# Nanobody variants against a DUF3572 family protein

The target is a DUF3572 family protein from Rhodobacterales: MQRSRQAINREAAEVIGIQALGWLATQDDILMAFLGATGASMDDLRRGATDHAFLASVLGFLGNDDDWIRAFCDEVGLPYEQPMLAMQMLAGPSMMHWT

The starting nanobody, numbered sequentially along its chain, is: EVQLLESGGGEVQPGGSLRLSCAASGFILEPFMMSWYRQAPGKQREWVSTILHTGSTYYAESVKGRFTISRDNAKNTLYLQMSSLRAEDTAVYYCAAGLRQDPDRPSVDEKYYKYWGQGTLVTVKP

The predicted pose of the binder on its target:
């Protein structure tokens, strides 16, 4: 019997990813850390708003710090579990190994 | 950091047109819910128009059909094209930005907007 996974729909995940990108761009220290860690430029951020893999990488980066996730969710009005659910939807099912 | 700077205000005769701009810096504009507000002398600030991150647009009844909100994400700039201007459109116009989610309708409550410009004056002379 397979366990059901909690998921959000693709459209909601896209909105959350875009919100996370916008929020990141307002956070000078976190933004500099992201750009340094990824080698991305500000132009990459602007182009990344329509790139699900890029949006997932933003969400994954924010997930490294619970305080960042809480601050983001508080600003946009999201439950604290939503960013990681959105990251999983945008990145696709490949992170779960099931055979 | 985050800055919004309005421009394009000025004096115009009734029936005239103006285009307001709001240049954003310190953030990427596309993810934001963006709005124009206005405040006439001696009056409370009122909502004019909103563009959502999806591109959906909304207007106050008093400006519907005369004003058009738009954005250019490549230039990080919000616009308000105003046509058929009237004396009651005289006000200081403000752009505003927020990330709060509004699933169905734009929020007209100012508390949803964290970032505000300094304003640009539009005067419609009688």
């Amino acid at each position: 019997m397979q366990r059901s996974r909690q998921a959000i729909n693709r459209e909601a995940a896209e909105v959350i990813g875009i919100q996370a990108l916008g929020w990141l761009a307002t956070q000078d220290d976190i933004l500099m850390a992201f750009l340094g860690a990824t080698g991305a430029s500000m132009d990459d951020l602007r182009r990344g708003a329509t790139d699900h893999a890029f949006l997932a990488s933003v969400l994954g980066f924010l997930g490294n710090d619970d305080d960042w996730i809480r601050a983001f969710c508080d600003e946009v009005g999201l439950p604290y579990e939503q960013p990681m659910l959105a990251m999983q939807m945008l990145a696709g099912p490949s992170m779960m190994h099931w055979t | 950091e985050v800055q919004l700077l309005e421009s394009g205000g000025g004096e115009v005769q009734p029936g005239g047109s103006l285009r307001l701009s709001c240049a954003a810096s310190g953030f990427i504009l596309e993810p934001f819910m963006m709005s124009w507000y206005r405040q006439a002398p001696g009056k409370q600030r009122e909502w004019v128009s909103t563009i959502l991150h999806t591109g959906s647009t909304y207007y106050a009844e008093s400006v519907k059909g005369r004003f058009t909100i738009s954005r250019d994400n490549a230039k990080n700039t919000l616009y308000l094209q105003m046509s058929s201007l009237r004396a009651e459109d005289t006000a200081v116009y403000y752009c505003a930005a927020g990330l709060r989610q509004d699933p169905d309708r734009p929020s007209v409550d100012e508390k949803y907007y964290k970032y505000w410009g300094q304003g640009t004056l539009v005067t419609v002379k009688p």

Every structure here is computed, and every binding outcome is inferred from those models rather than measured.

## 1. L to S at position 99

With the starting nanobody as the baseline, what does serine do at this CDR3 position?

The edit is predicted to be highly damaging. L99 lies against target G22, W23 and V76, and forms a backbone hydrogen bond to target Q19. With serine, no reliable complex emerges, probably because a small polar group cannot cover this nonpolar patch.

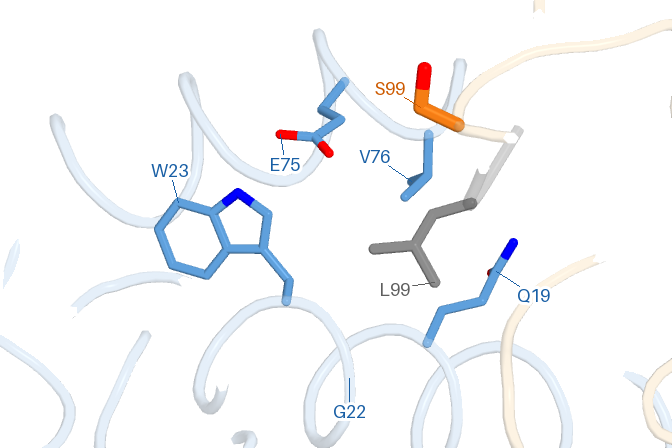
L (gray) to S (orange) at position 99, overlaid on the baseline pose, with target Q19, G22, W23 and V76 in blue. Dashes in these pictures mark polar contacts in a single prediction; a bond that most other predictions lack is treated as absent in the text.

## 2. L to E at position 99

How does glutamate fare at the same site?

It too is predicted to be severely damaging. The binder's placement becomes uncertain, plausibly because burying a charge against target W23 and V76 is costly.

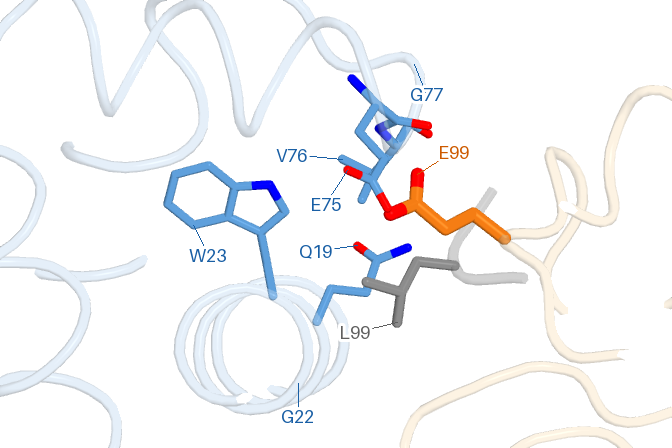
L to E at position 99, overlaid on the baseline pose near target W23, E75 and V76.

## 3. L to V at position 99

What if the replacement is hydrophobic valine?

The prediction is again highly damaging, and no dependable binding arrangement appears. Valine is shorter and branches nearer the backbone, so leucine's reach and shape seem to matter alongside its hydrophobicity.

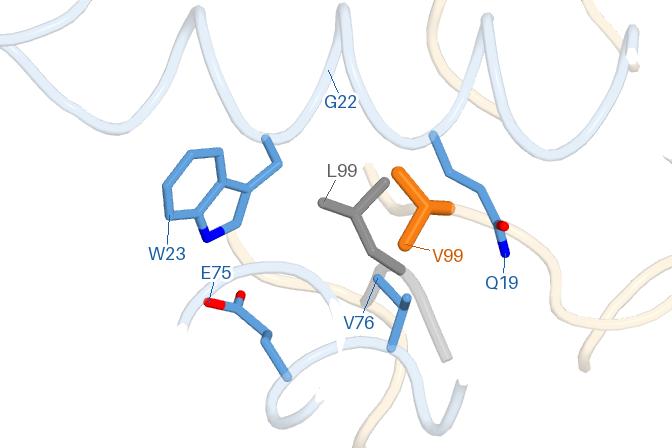
L to V at position 99, with target G22, W23 and V76.

## 4. F to S at position 32

What follows from exchanging this CDR1 ring for serine?

The exchange is predicted to be severely damaging. F32 rests on target G22 and T26, whereas the variant cannot be placed reliably. Glycine leaves a flat spot on the target helix, which a ring can probably cover better than serine.

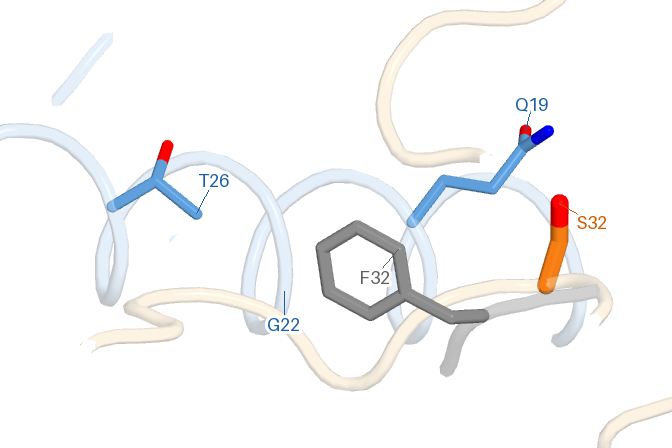
F to S at position 32, overlaid on the baseline pose near target G22 and T26.

## 5. I to F at position 28, E to Q at position 30, R to N at position 100

How do these CDR1 and CDR3 edits fare together?

Together they are predicted to be highly damaging. In the baseline, I28 sits against target A25, L45 and R46, E30 grazes target A49, and R100 brushes target Q19, E75 and V76. The variant yields no trustworthy complex, and this result alone cannot assign the blame.

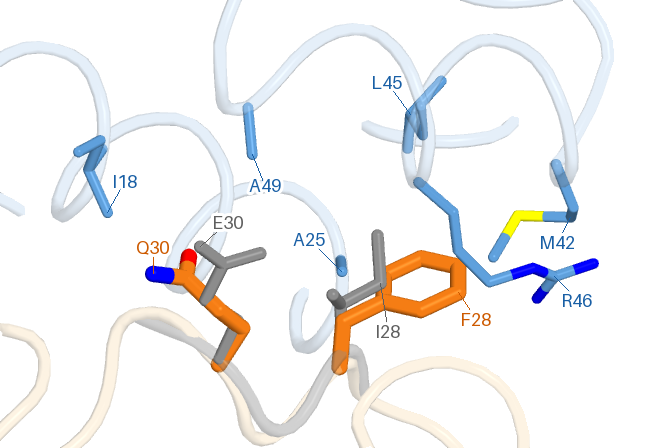
I to F at position 28 and E to Q at position 30, overlaid on the baseline pose near target A25, R46 and A49.

## 6. I to F at position 28

What does this edit do alone?

It is predicted to be tolerated, leaving the design about level with the baseline. The ring keeps isoleucine's contacts with target A25, L45 and R46 and also reaches M42. The site apparently has room for it, but the edit is not carried forward here.

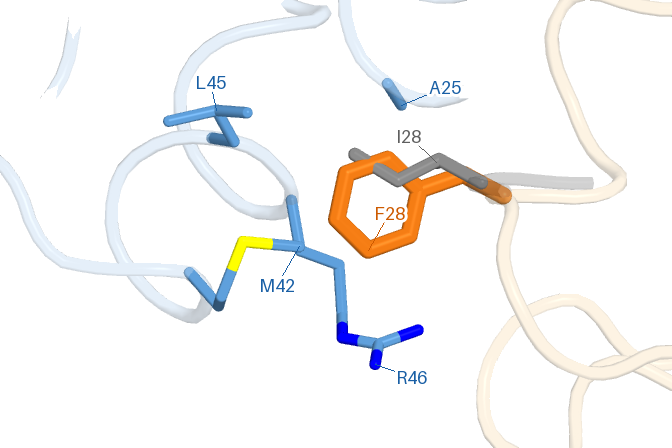
I to F at position 28, with target A25, M42, L45 and R46.

## 7. E to Q at position 30

And what does this edit do alone?

Glutamine is predicted to be damaging. It settles against target A49, which glutamate only grazes, so the contacts do not explain the result. Losing a negative charge near target R46 may be responsible. The larger drop in variant 5 suggests a further cost from its position 100 edit or from the combination.

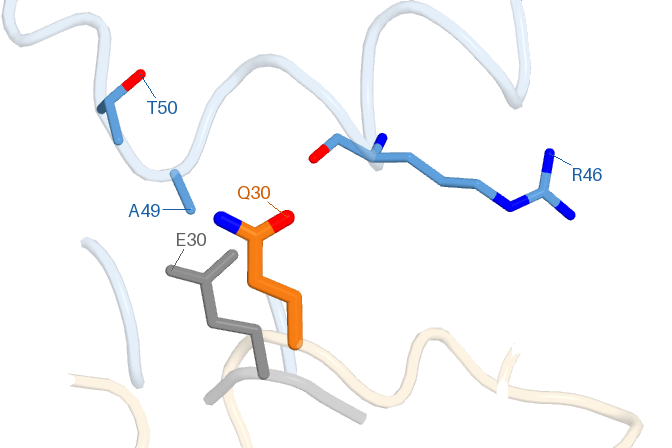
E to Q at position 30, with target R46, A49 and T50.

## 8. K to F at position 114

What happens when this CDR3 lysine becomes aromatic?

The edit is predicted to be severely damaging. K114 forms a salt bridge with target E75, which an uncharged ring cannot do. That loss may be why the model finds no convincing complex.

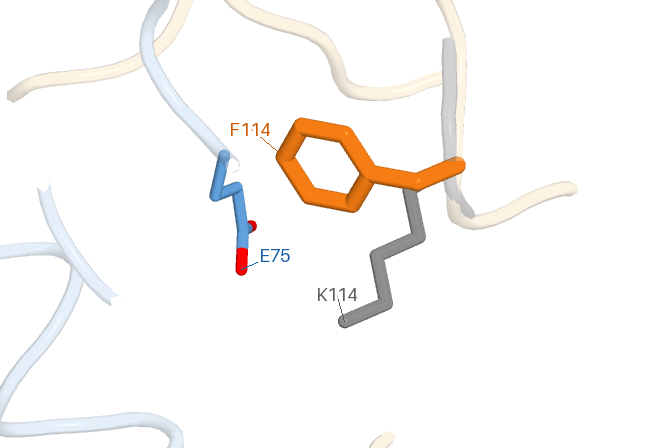
K to F at position 114, overlaid on the baseline pose near target E75.

## 9. K to Y at position 114

How does a ring bearing a hydroxyl fare there?

Tyrosine is likewise predicted to be highly damaging, leaving the binder's position unresolved. A hydroxyl could hydrogen-bond to target E75, but it appears to be no substitute for a flexible, positive side chain.

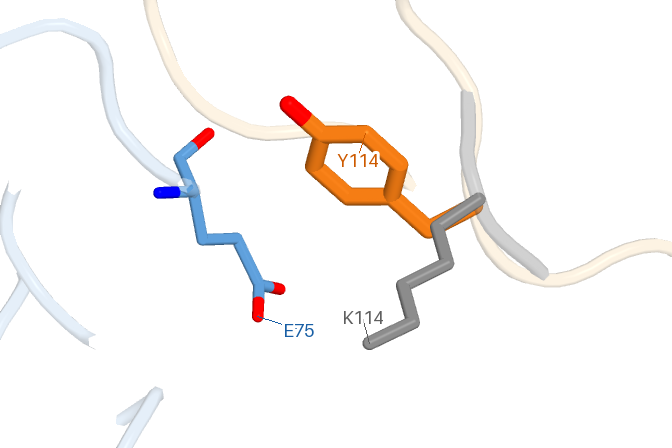
K to Y at position 114, overlaid on the baseline pose near target E75.

## 10. L to N at position 99

What does asparagine, polar but roughly leucine-shaped, do here?

It is predicted to be severely damaging. No reliable arrangement replaces leucine's fit against target G22, W23 and V76, which suggests that the patch needs nonpolar character as well as shape.

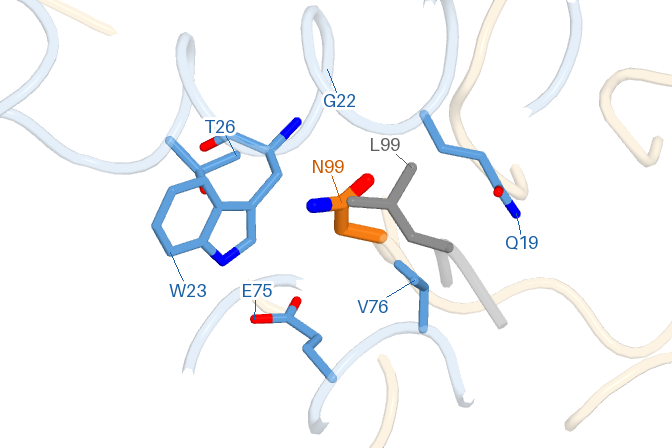
L to N at position 99, with target Q19, G22, W23 and V76.

## 11. P to L at position 31

What comes of replacing this CDR1 proline with leucine?

The edit is predicted to be highly advantageous, and the variant becomes the baseline. Proline touches target I18 and G22, while leucine keeps both and reaches L21. Elsewhere, binder E30 gains a salt bridge with target R46, and binder K114 now nestles against target E75. Leucine probably fills the helix surface better, and removing proline's constraint may help the loop settle.

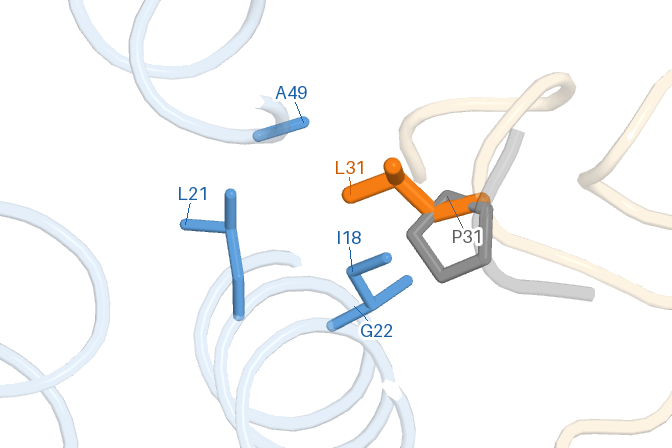
P to L at position 31, with target I18, L21 and G22.

## 12. L to I at position 31

How does leucine's isomer compare?

Isoleucine is predicted to be highly damaging. It retains target I18 and L21 but loses G22. Branching next to the backbone may keep it from lying close to the helix.

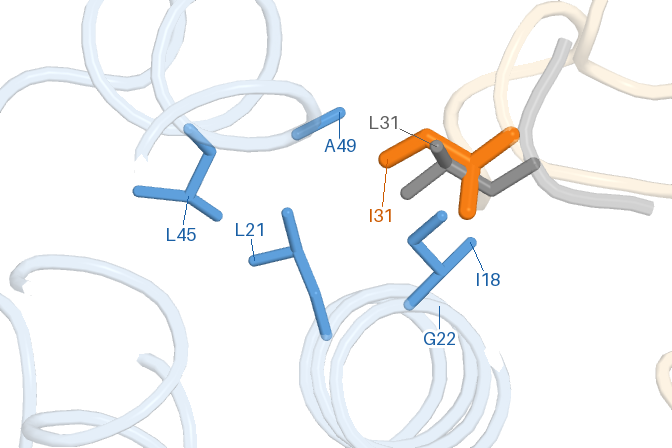
L to I at position 31, with target I18, L21 and G22.

## 13. F to Y at position 32

What is the effect of adding a hydroxyl to this ring?

The addition is predicted to be damaging. Tyrosine stays on target G22 but gives up phenylalanine's contact with T26. The extra polar group may fit poorly and shift the ring.

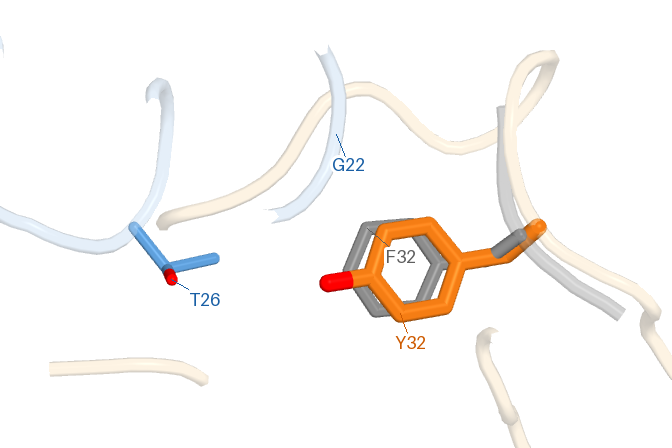
F to Y at position 32, with target G22 and T26.

## 14. E to Q at position 30, L to F at position 31, S to V at position 107

How does this combination compare with the baseline?

It is predicted to be severely damaging. Q30 loses the salt bridge and only skims target R46 and A49. F31 keeps leucine's partners and extends to target R46 and A49, while binder V2 leaves target T26. CDR3 position 107 has no persistent contact before or after. Lost charge and crowding are plausible causes, but their shares cannot be separated.

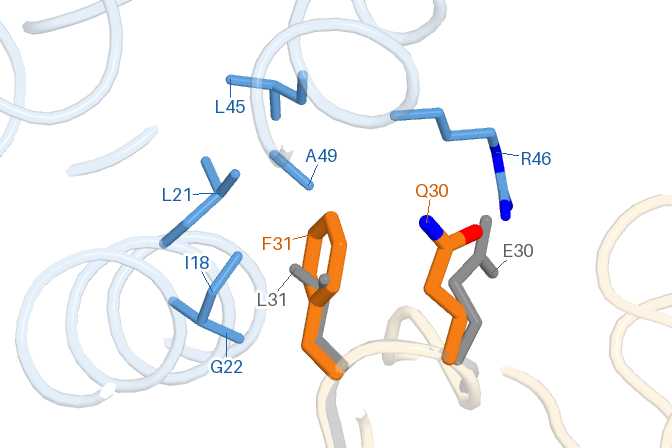
L to F at position 31 and E to Q at position 30, with target I18, L21, R46 and A49.

## 15. Q to F at position 101

What does an aromatic ring do at this CDR3 site?

Phenylalanine is predicted to be advantageous, and it joins L31 in the baseline. Glutamine merely brushes target Q19, whereas the ring lies against both V15 and Q19. It likely extends nonpolar coverage along the helix.

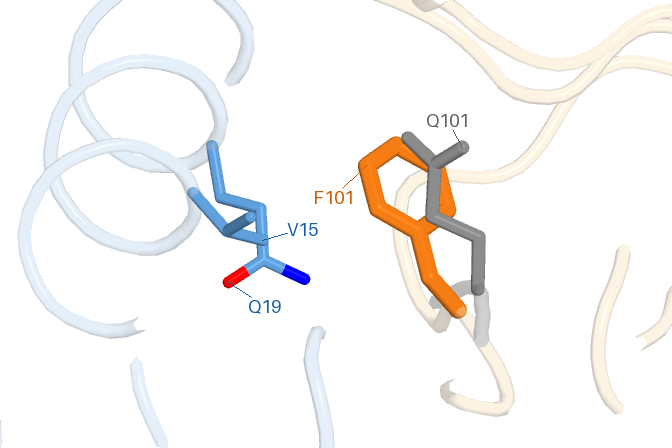
Q to F at position 101, with target V15 and Q19.

## 16. L to K at position 99

How does lysine fare here, near the target's acidic D74 and E75?

The edit is predicted to be highly damaging. Baseline L99 covers target G22 and W23 and keeps its backbone hydrogen bond to Q19, but the variant has no dependable placement. This patch appears to suit neither sign of charge.

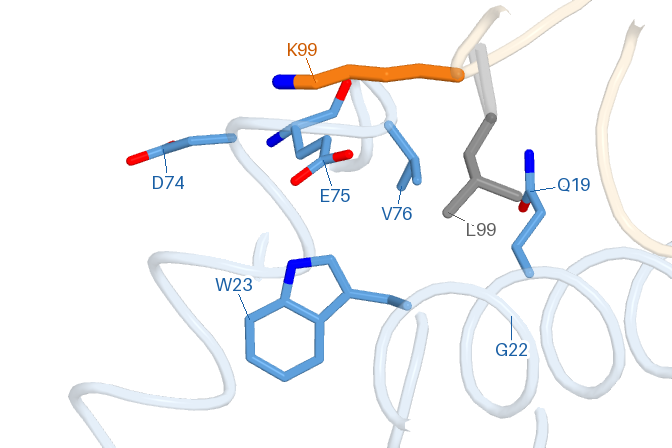
L to K at position 99, overlaid on the baseline pose near target G22, W23, D74 and E75.

## 17. F to I at position 27, I to F at position 28, D to G at position 102

What is the joint effect of these CDR1 and CDR3 edits?

They are predicted to be advantageous, and all are carried forward. Position 27 touches target T26 only lightly either way, F28 adds target M42 to A25, L45 and R46, and position 102 makes no lasting contact in either form. Binder N76 gains a hydrogen bond to target R46, and binder R100 gains one to the backbone of target D74, while binder F32 loses target T26.

Since F28 alone is neutral on an earlier baseline, the gain may reflect a wider adjustment, perhaps eased by glycine's flexibility. No single edit can take the credit.

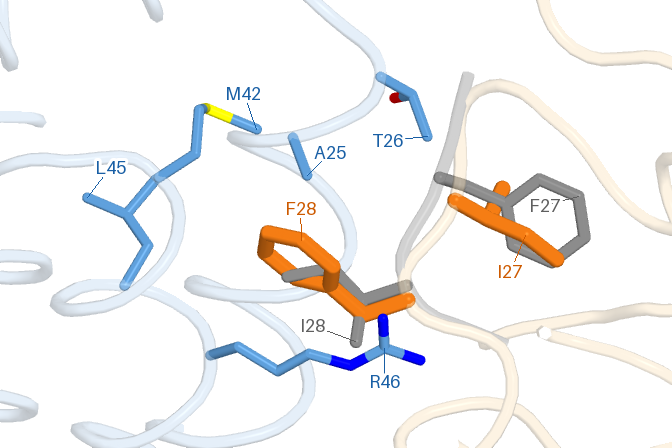
I to F at position 28 and F to I at position 27, with target A25, T26, M42, L45 and R46.

## What the target wants from a binder

Variant 17 is the best design overall, with a confidently modelled interface and a large predicted advantage over the start.

Its sequence is: EVQLLESGGGEVQPGGSLRLSCAASGIFLELFMMSWYRQAPGKQREWVSTILHTGSTYYAESVKGRFTISRDNAKNTLYLQMSSLRAEDTAVYYCAAGLRFGPDRPSVDEKYYKYWGQGTLVTVKP

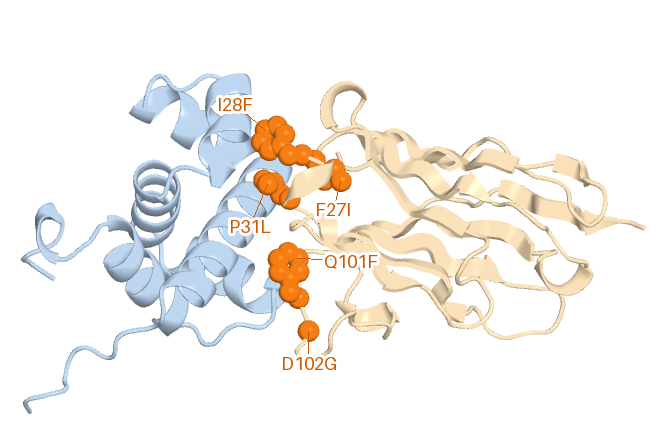
The final complex, with the target pale blue, the binder pale orange and side chains that differ from the start as orange spheres.

The predictions favor closely fitted nonpolar side chains along the target's helical surface from V15 to T26. Binder L99 covers G22 and W23, binder L31 spans I18, L21 and G22, binder F32 rests on G22, and binder F101 meets V15 and Q19. Binder position 28 accepts either isoleucine or phenylalanine against target A25, L45 and R46.

Around this core, they favor complementary charges: binder E30 with target R46, and binder K114 with target E75. Binder R100 and framework N73 and N76 add hydrogen bonds, and binder V2 and H53 add packing, though no variant isolates their roles.

The predictions disfavor shortening L99 or making it polar or charged, placing proline or isoleucine at position 31, replacing F32 with serine or tyrosine, neutralizing E30, and trading K114 for an aromatic ring.